User: How does the starting nanobody sit on its target, an alpha-L-arabinofuranosidase B arabinose-binding domain-containing protein from Actinomycetes?

Target sequence: MTRRPADGTPNFGIPVADGVTPYRLRSHNVADRYIRHWEFRGRIDANVTAPADSQFRIVTGLAGTGTVSLESTSNPGYYLRHKNYEIWVERNDGSTLYRNDASFFRPAGLADSTGVSFESFNFAGRYLRHDEQLLYVQVPSTATDRADATFHLE

Starting nanobody: DVQLVESGGGLVHPGGSLRLSCAASGRTSSISRMGWFRQAPGKDREFVAAISLSLGVPYYADSVQGRFTISRDNDKNSVYLQMNSLKPEDTAVYYCAARNAGRYGNTPESYDYWGRGTQVTVSS

Predicted starting complex, target first:
């Protein structure tokens, strides 16, 4: 389900759960880097030589309630999820905890309304963001924190 | 072990400029981010600015955004804070700090190494 930005910015038309189209998620403030997994850790990298590692399907959130989940194209049934505030790509174990950890609201990008951000379903106010090359969920407190949490679908 | 040495503090009139430097030495290969915190008398130590050593992404406290610029020189294991349009409320001891890989955030608790500090005084 596509969430309308609160401030009247254009609806990006980001499909909720088409489940088929792979997308890359480009970092807003490190523009040559994309969300990818490496040894199951979520991170941002340039020059991803195995393209499927940086491609994710956007599906209806495993927790439901107007959220999305991000399924790895290279590892079907594995989703980006937070664990101890870190982002990992792990197999869906069917538990309520996993489904909640892997679900995000998708507001307009915190630093750029043409992008997107991902707010944790179960850790309100924490957003998927890079800190250095690694991905976390964190409460943004500065303009740069908001940029770290802003991505562009490609 | 990592040692951090600050320099460049001093006394300056409001509206003036100063440039702080911090050189890191020792086992610096584990450091992912370097920056500056400050502490005014009677106040808690607060974040000022930091920069990613690998990505070059700068971070600024809202109170200094647009006035301060942080930069790095990885060959010298050094960071610099250009402080422009200084105000009396910028008066503080400025501490260089460094954060190991695997940490996150820009709070004093997330930084592992600290310099001794350099005084910046902005007074008419």

Expert: All structures and binding outcomes here are computer predictions, not measurements. Numbering runs sequentially along each chain, without an antibody scheme.

The binder's three CDR loops gather around target D131 and E132. Binder R33 in CDR1 and R99 in CDR3 form salt bridges with both, and binder S32 rests against E132.

In CDR2, S52 and S54 hydrogen-bond to target E132 and Q133 respectively, while L55 packs against target R33, E132 and Q133. The P58 backbone bonds to target T144, and Y59 lies against target T144 and D148, hydrogen-bonding to the latter. In CDR3, Y104 packs against target D131, Y136 and Q138, and the G105 backbone bonds to target D131.

User: Should I expect L55Q to boost binding?

Expert: No, expect a decline. In CDR2, leucine gives a nonpolar surface for target R33, E132 and Q133 to rest against. Glutamine is more polar and probably fills that role less well, though the variant has no reliable pose to confirm it. The starting sequence remains the working design.

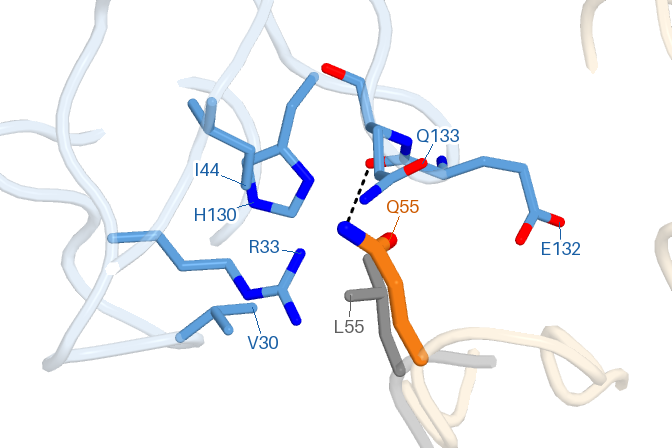
L55Q near target R33, E132 and Q133, with the old side chain gray, the new one orange and target residues blue. Each close-up shows one of several predicted models, with close polar atoms joined by dashes; the text goes by what most predictions agree on, which may be fewer bonds.

User: Y59P: good idea or bad idea for binding?

Expert: Bad idea; predicted binding drops. Proline has neither the ring that covers target T144 and D148 nor a hydroxyl to bond with D148, and it may also distort CDR2. The variant's placement is uncertain, and Y59 stays.

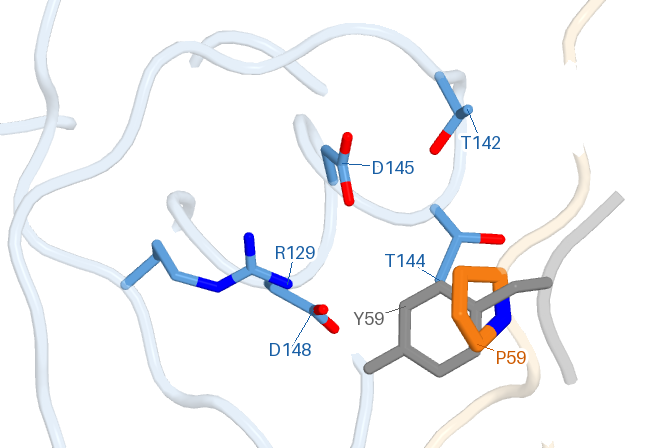
Y59P with target R129, T144 and D148.

User: Does L55G/Y104D reduce binding to the target?

Expert: Yes, it is predicted to, and no dependable pose emerges. Glycine removes the CDR2 side chain that meets target R33, E132 and Q133, while aspartate replaces a CDR3 ring with a negative charge near target D131. Either could hurt, and neither is kept.

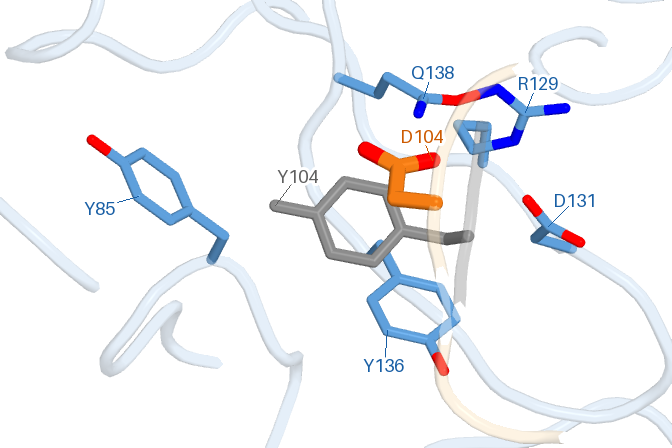
Y104D laid onto the earlier design's pose, with target D131, Y136 and Q138.

User: Compared with the working design, does Y104F improve binding?

Expert: No, predicted binding declines. Phenylalanine keeps the ring that packs against target D131, Y136 and Q138, losing only the hydroxyl. That suggests the polar tip matters, but Y104 shows no hydrogen bond and the variant has no trustworthy pose, so the contacts leave the drop unexplained.

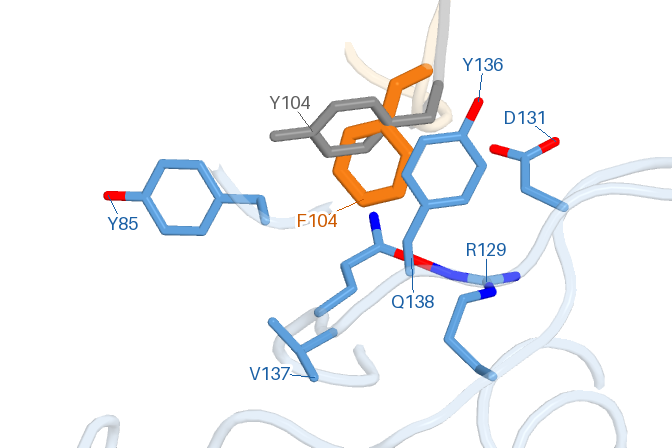
Y104F among target Y85, D131, Y136 and Q138.

User: Is Y59F/Y104M predicted to strengthen or weaken binding?

Expert: It is predicted to weaken it, with no settled pose. Phenylalanine cannot make the hydrogen bond from binder position 59 to target D148, and methionine puts a flexible chain where a flat ring meets target Y136. Their shares of the loss cannot be separated. The starting sequence is still the working design.

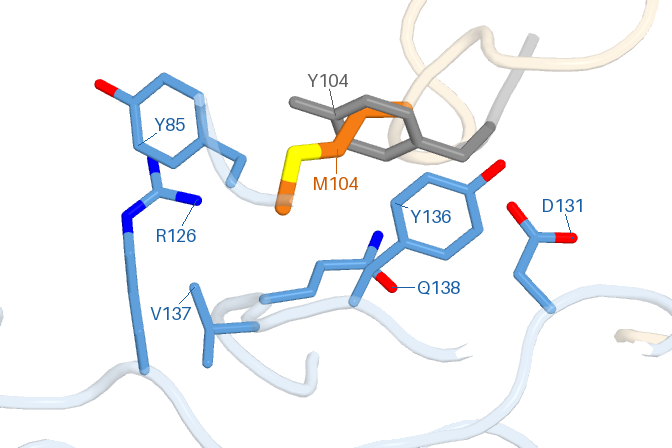
Y104M with target D131, Y136 and Q138.

User: Is binding enhanced by T107G?

Expert: Yes, it is enhanced in the prediction. Neither threonine nor glycine at this CDR3 position makes lasting contact with the target, so the effect appears indirect. Binder N106 gains a hydrogen bond to target D145 and binder L55 now reaches target V30, while binder Y104 loses touch with target Q138. Glycine permits backbone angles that threonine resists, which may let the loop settle differently. This variant becomes the working design.

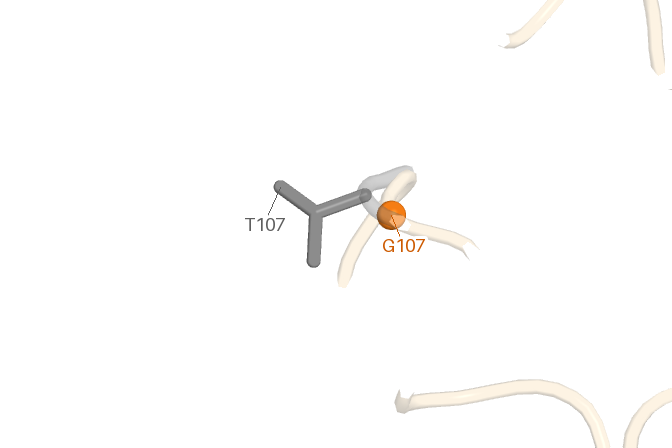
T107G, with no target residue close enough to be drawn.

User: Should I expect R99N to boost binding?

Expert: No, expect a steep decline. The long, positive arginine in CDR3 pairs with both target D131 and E132. Asparagine is short and neutral, so it cannot replace those salt bridges, which probably explains why the variant finds no convincing placement. R99 stays.

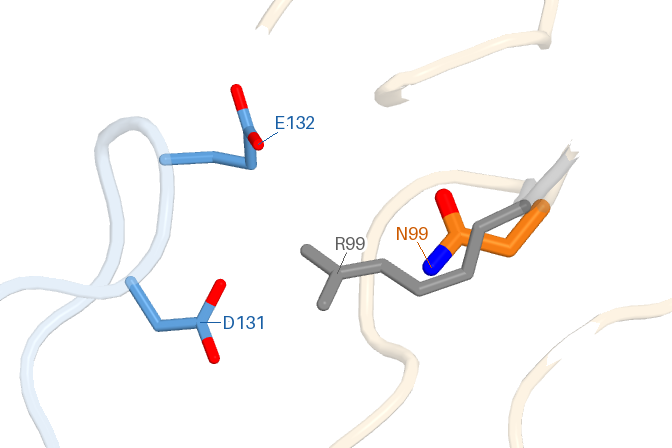
R99N laid onto the earlier design's pose, with target D131 and E132.

User: What about S54D/N106S, good idea or bad?

Expert: Bad idea; predicted binding falls sharply and the pose becomes uncertain. Binder S54 hydrogen-bonds to target Q133, and aspartate brings negative charge toward an acidic patch. Serine at binder 106 may be too short to keep asparagine's bond to target D145. The pair does not show which matters more, and both are discarded.

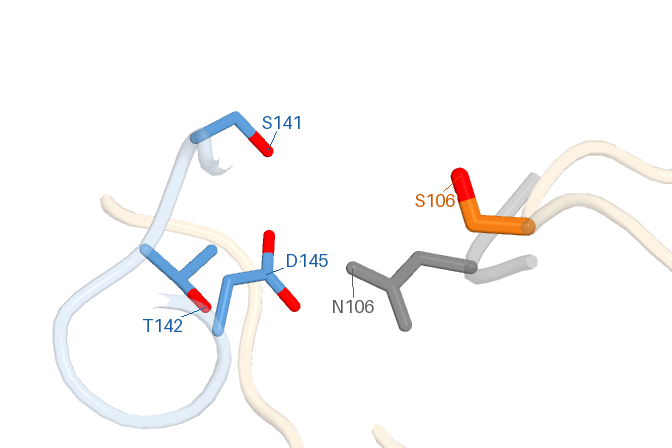
N106S with target S141, T142 and D145.

User: Does R103V reduce binding?

Expert: Yes, the predicted reduction is large. Binder R103 only grazes target Y136, and the variant has no reliable pose, so direct contacts do not explain it. Arginine might contribute favorable charge near an acidic surface, or branched valine might disturb the shape of CDR3. R103 is retained.

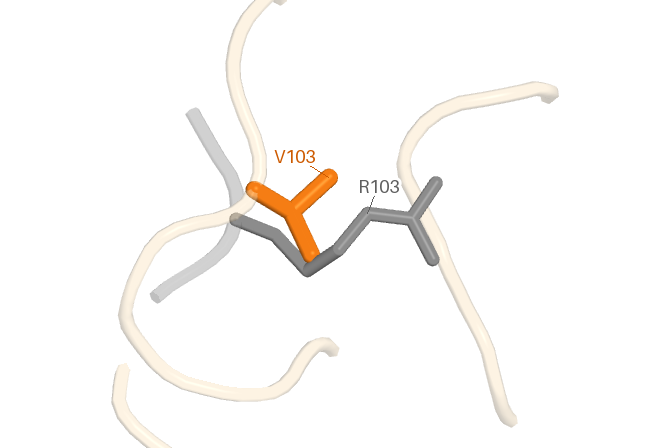
R103V laid onto the earlier design's pose, with no target residue near enough to be drawn.

User: Against the working design, does Y59T/R99S improve binding?

Expert: No, predicted binding declines heavily, with no credible pose. Threonine has a hydroxyl but lacks tyrosine's reach toward target D148, and serine cannot form salt bridges with target D131 and E132. The result fits the earlier losses at both positions, and neither substitution is kept.

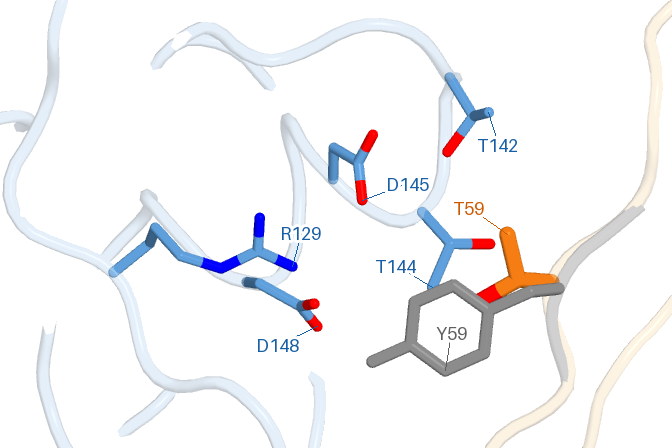
Y59T laid onto the earlier design's pose, with target T144 and D148.

User: Is Y59F alone predicted to strengthen or weaken binding?

Expert: It is predicted to weaken it greatly. Only the hydroxyl is removed, yet the variant cannot be placed with confidence. The ring could in principle still cover target T144, so the hydrogen bond to target D148 is the likely missing piece. The working design still carries only T107G.

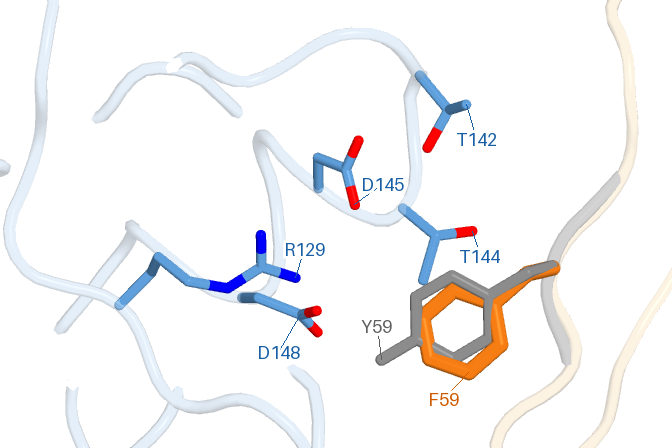
Y59F laid onto the earlier design's pose, with target R129, T144 and D148.

User: Is binding enhanced by S52D/Y104D?

Expert: No, it is strongly diminished in the prediction, and the pose is unresolved. Binder S52 in CDR2 hydrogen-bonds to target E132, and binder Y104 packs against target D131 and Y136. Each aspartate would face another carboxylate, so repulsion is plausible at either position, on top of the lost contacts. Both are set aside.

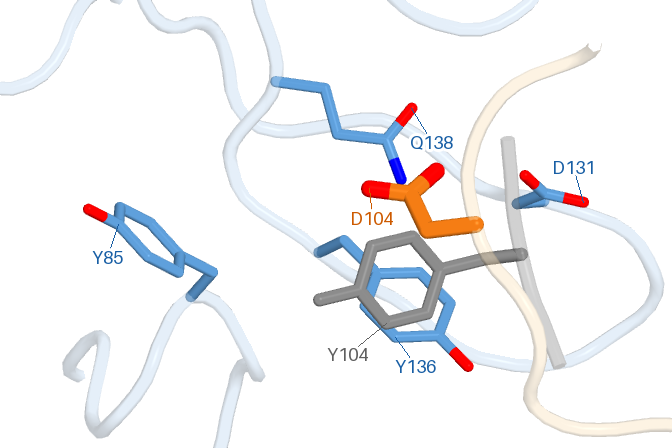
Y104D laid onto the earlier design's pose, with target Y85, D131, Y136 and Q138.

User: Should I expect S32T/P58T to boost binding?

Expert: Yes, a large boost is predicted. In CDR1, T32 rests against target E132 as serine does, and in CDR2, T58 keeps the backbone bond to target T144. The new contact lies elsewhere: binder S54 now bonds to target E132 as well as Q133. An extra methyl at 32 may tighten the fit, or losing proline may relax CDR2, but neither substitution can be credited alone. Both join T107G in the working design.

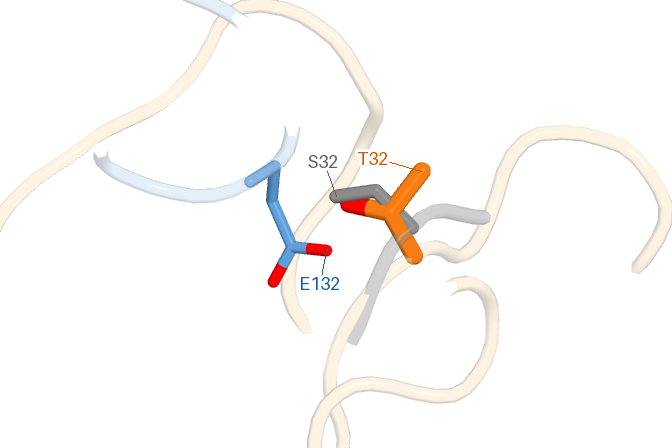
S32T beside target E132.

User: T32N/S54D: good idea or bad idea?

Expert: Neither, really. Predicted binding holds steady. Binder N32 still packs against target E132, while binder D54 gives up both of serine's hydrogen bonds and only brushes target Q133. Those bonds may be dispensable here, or N32 may compensate. This also cautions against blaming S54D alone for the fall with S54D/N106S. The working design is unchanged.

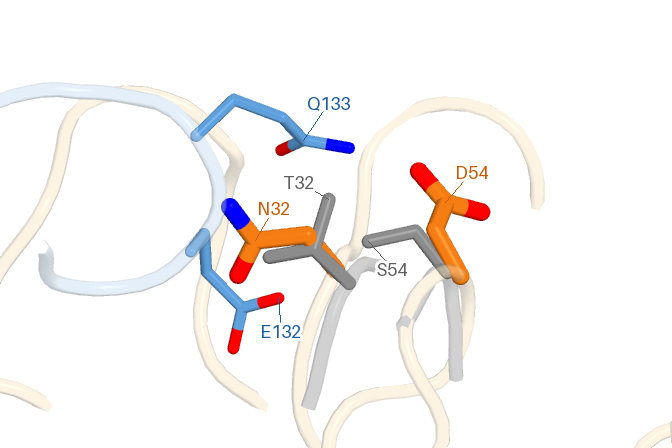
T32N/S54D with target E132 and Q133.

User: Does S54K reduce binding?

Expert: Yes, predicted binding drops. Lysine might seem suited to target E132, but it ends up close to the target's positively charged R33, and serine's bonds to target E132 and Q133 disappear. Since the D54 variant loses those bonds without an overall cost, repulsion is the likelier cause. S54 stays.

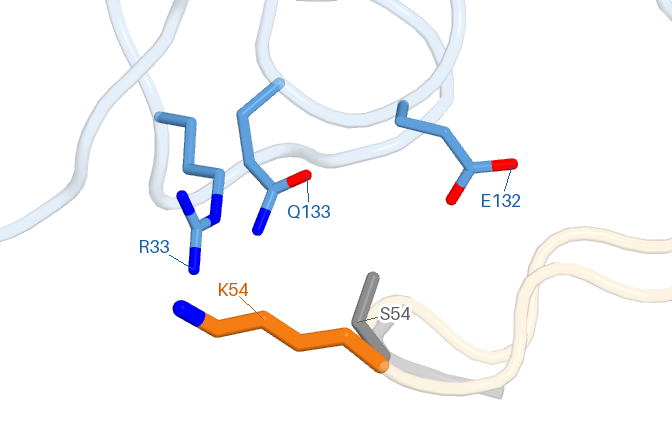
S54K with target R33, E132 and Q133.

User: Compared with the working design, does Y104K/N106T improve binding?

Expert: No, predicted binding declines sharply, leaving no dependable pose. Lysine could complement target D131 but lacks the ring that packs against target Y136. Binder N106 hydrogen-bonds to target S141 and D145 in the working design, and shorter, branched threonine may not reach them. Either CDR3 change could be responsible, and neither is kept.

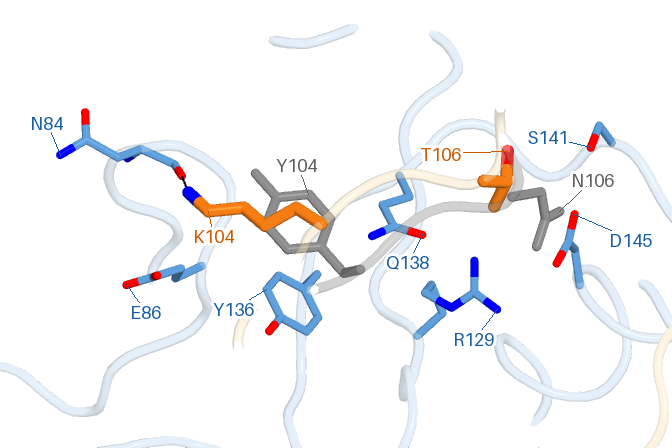
Y104K/N106T with target Y136, Q138, S141 and D145.

User: Which design is best overall, and what does this target want from a binder?

Expert: The best is S32T/P58T/T107G. It is predicted to bind far better than the start, although its modelled interface is only moderately certain.

Final nanobody: DVQLVESGGGLVHPGGSLRLSCAASGRTSSITRMGWFRQAPGKDREFVAAISLSLGVTYYADSVQGRFTISRDNDKNSVYLQMNSLKPEDTAVYYCAARNAGRYGNGPESYDYWGRGTQVTVSS

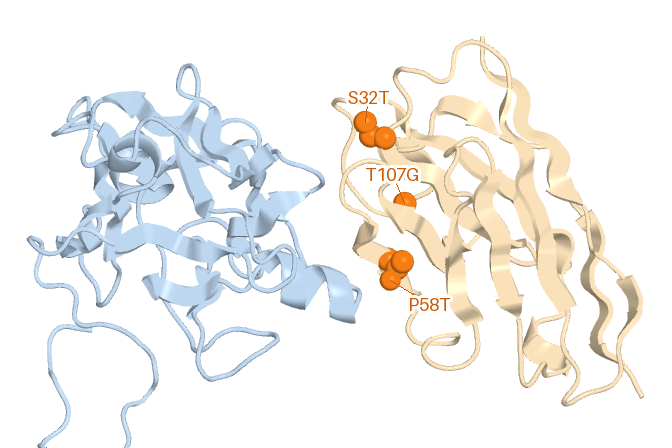
The final complex, with the target pale blue, the binder pale orange and side chains that differ from the start as orange spheres.

The predictions favor positive charge facing target D131 and E132, supplied by binder R99 and by binder R33, which no variant tests. They favor tyrosine at binder 59, with its hydroxyl reaching target D148, and at binder 104, against target D131 and Y136. Even phenylalanine falls short at both. Leucine suits binder 55, beside target V30, R33, E132 and Q133, and arginine is preferred to valine at 103 despite making little contact.

Small polar side chains complete the modelled interface: binder S52 and S54 toward target E132, and binder N106 toward target S141 and D145, though 52 and 106 change only in pairs. The gains come from glycine at binder 107 and threonines at 32 and 58 together, which seem to adjust the fit around existing contacts.

The predictions argue against replacing either tyrosine, neutralizing binder R99 or placing lysine at binder 54 near target R33. Aspartate at binder 52 or 104, next to the acidic pair, also looks unfavorable, though that evidence comes only from combined substitutions.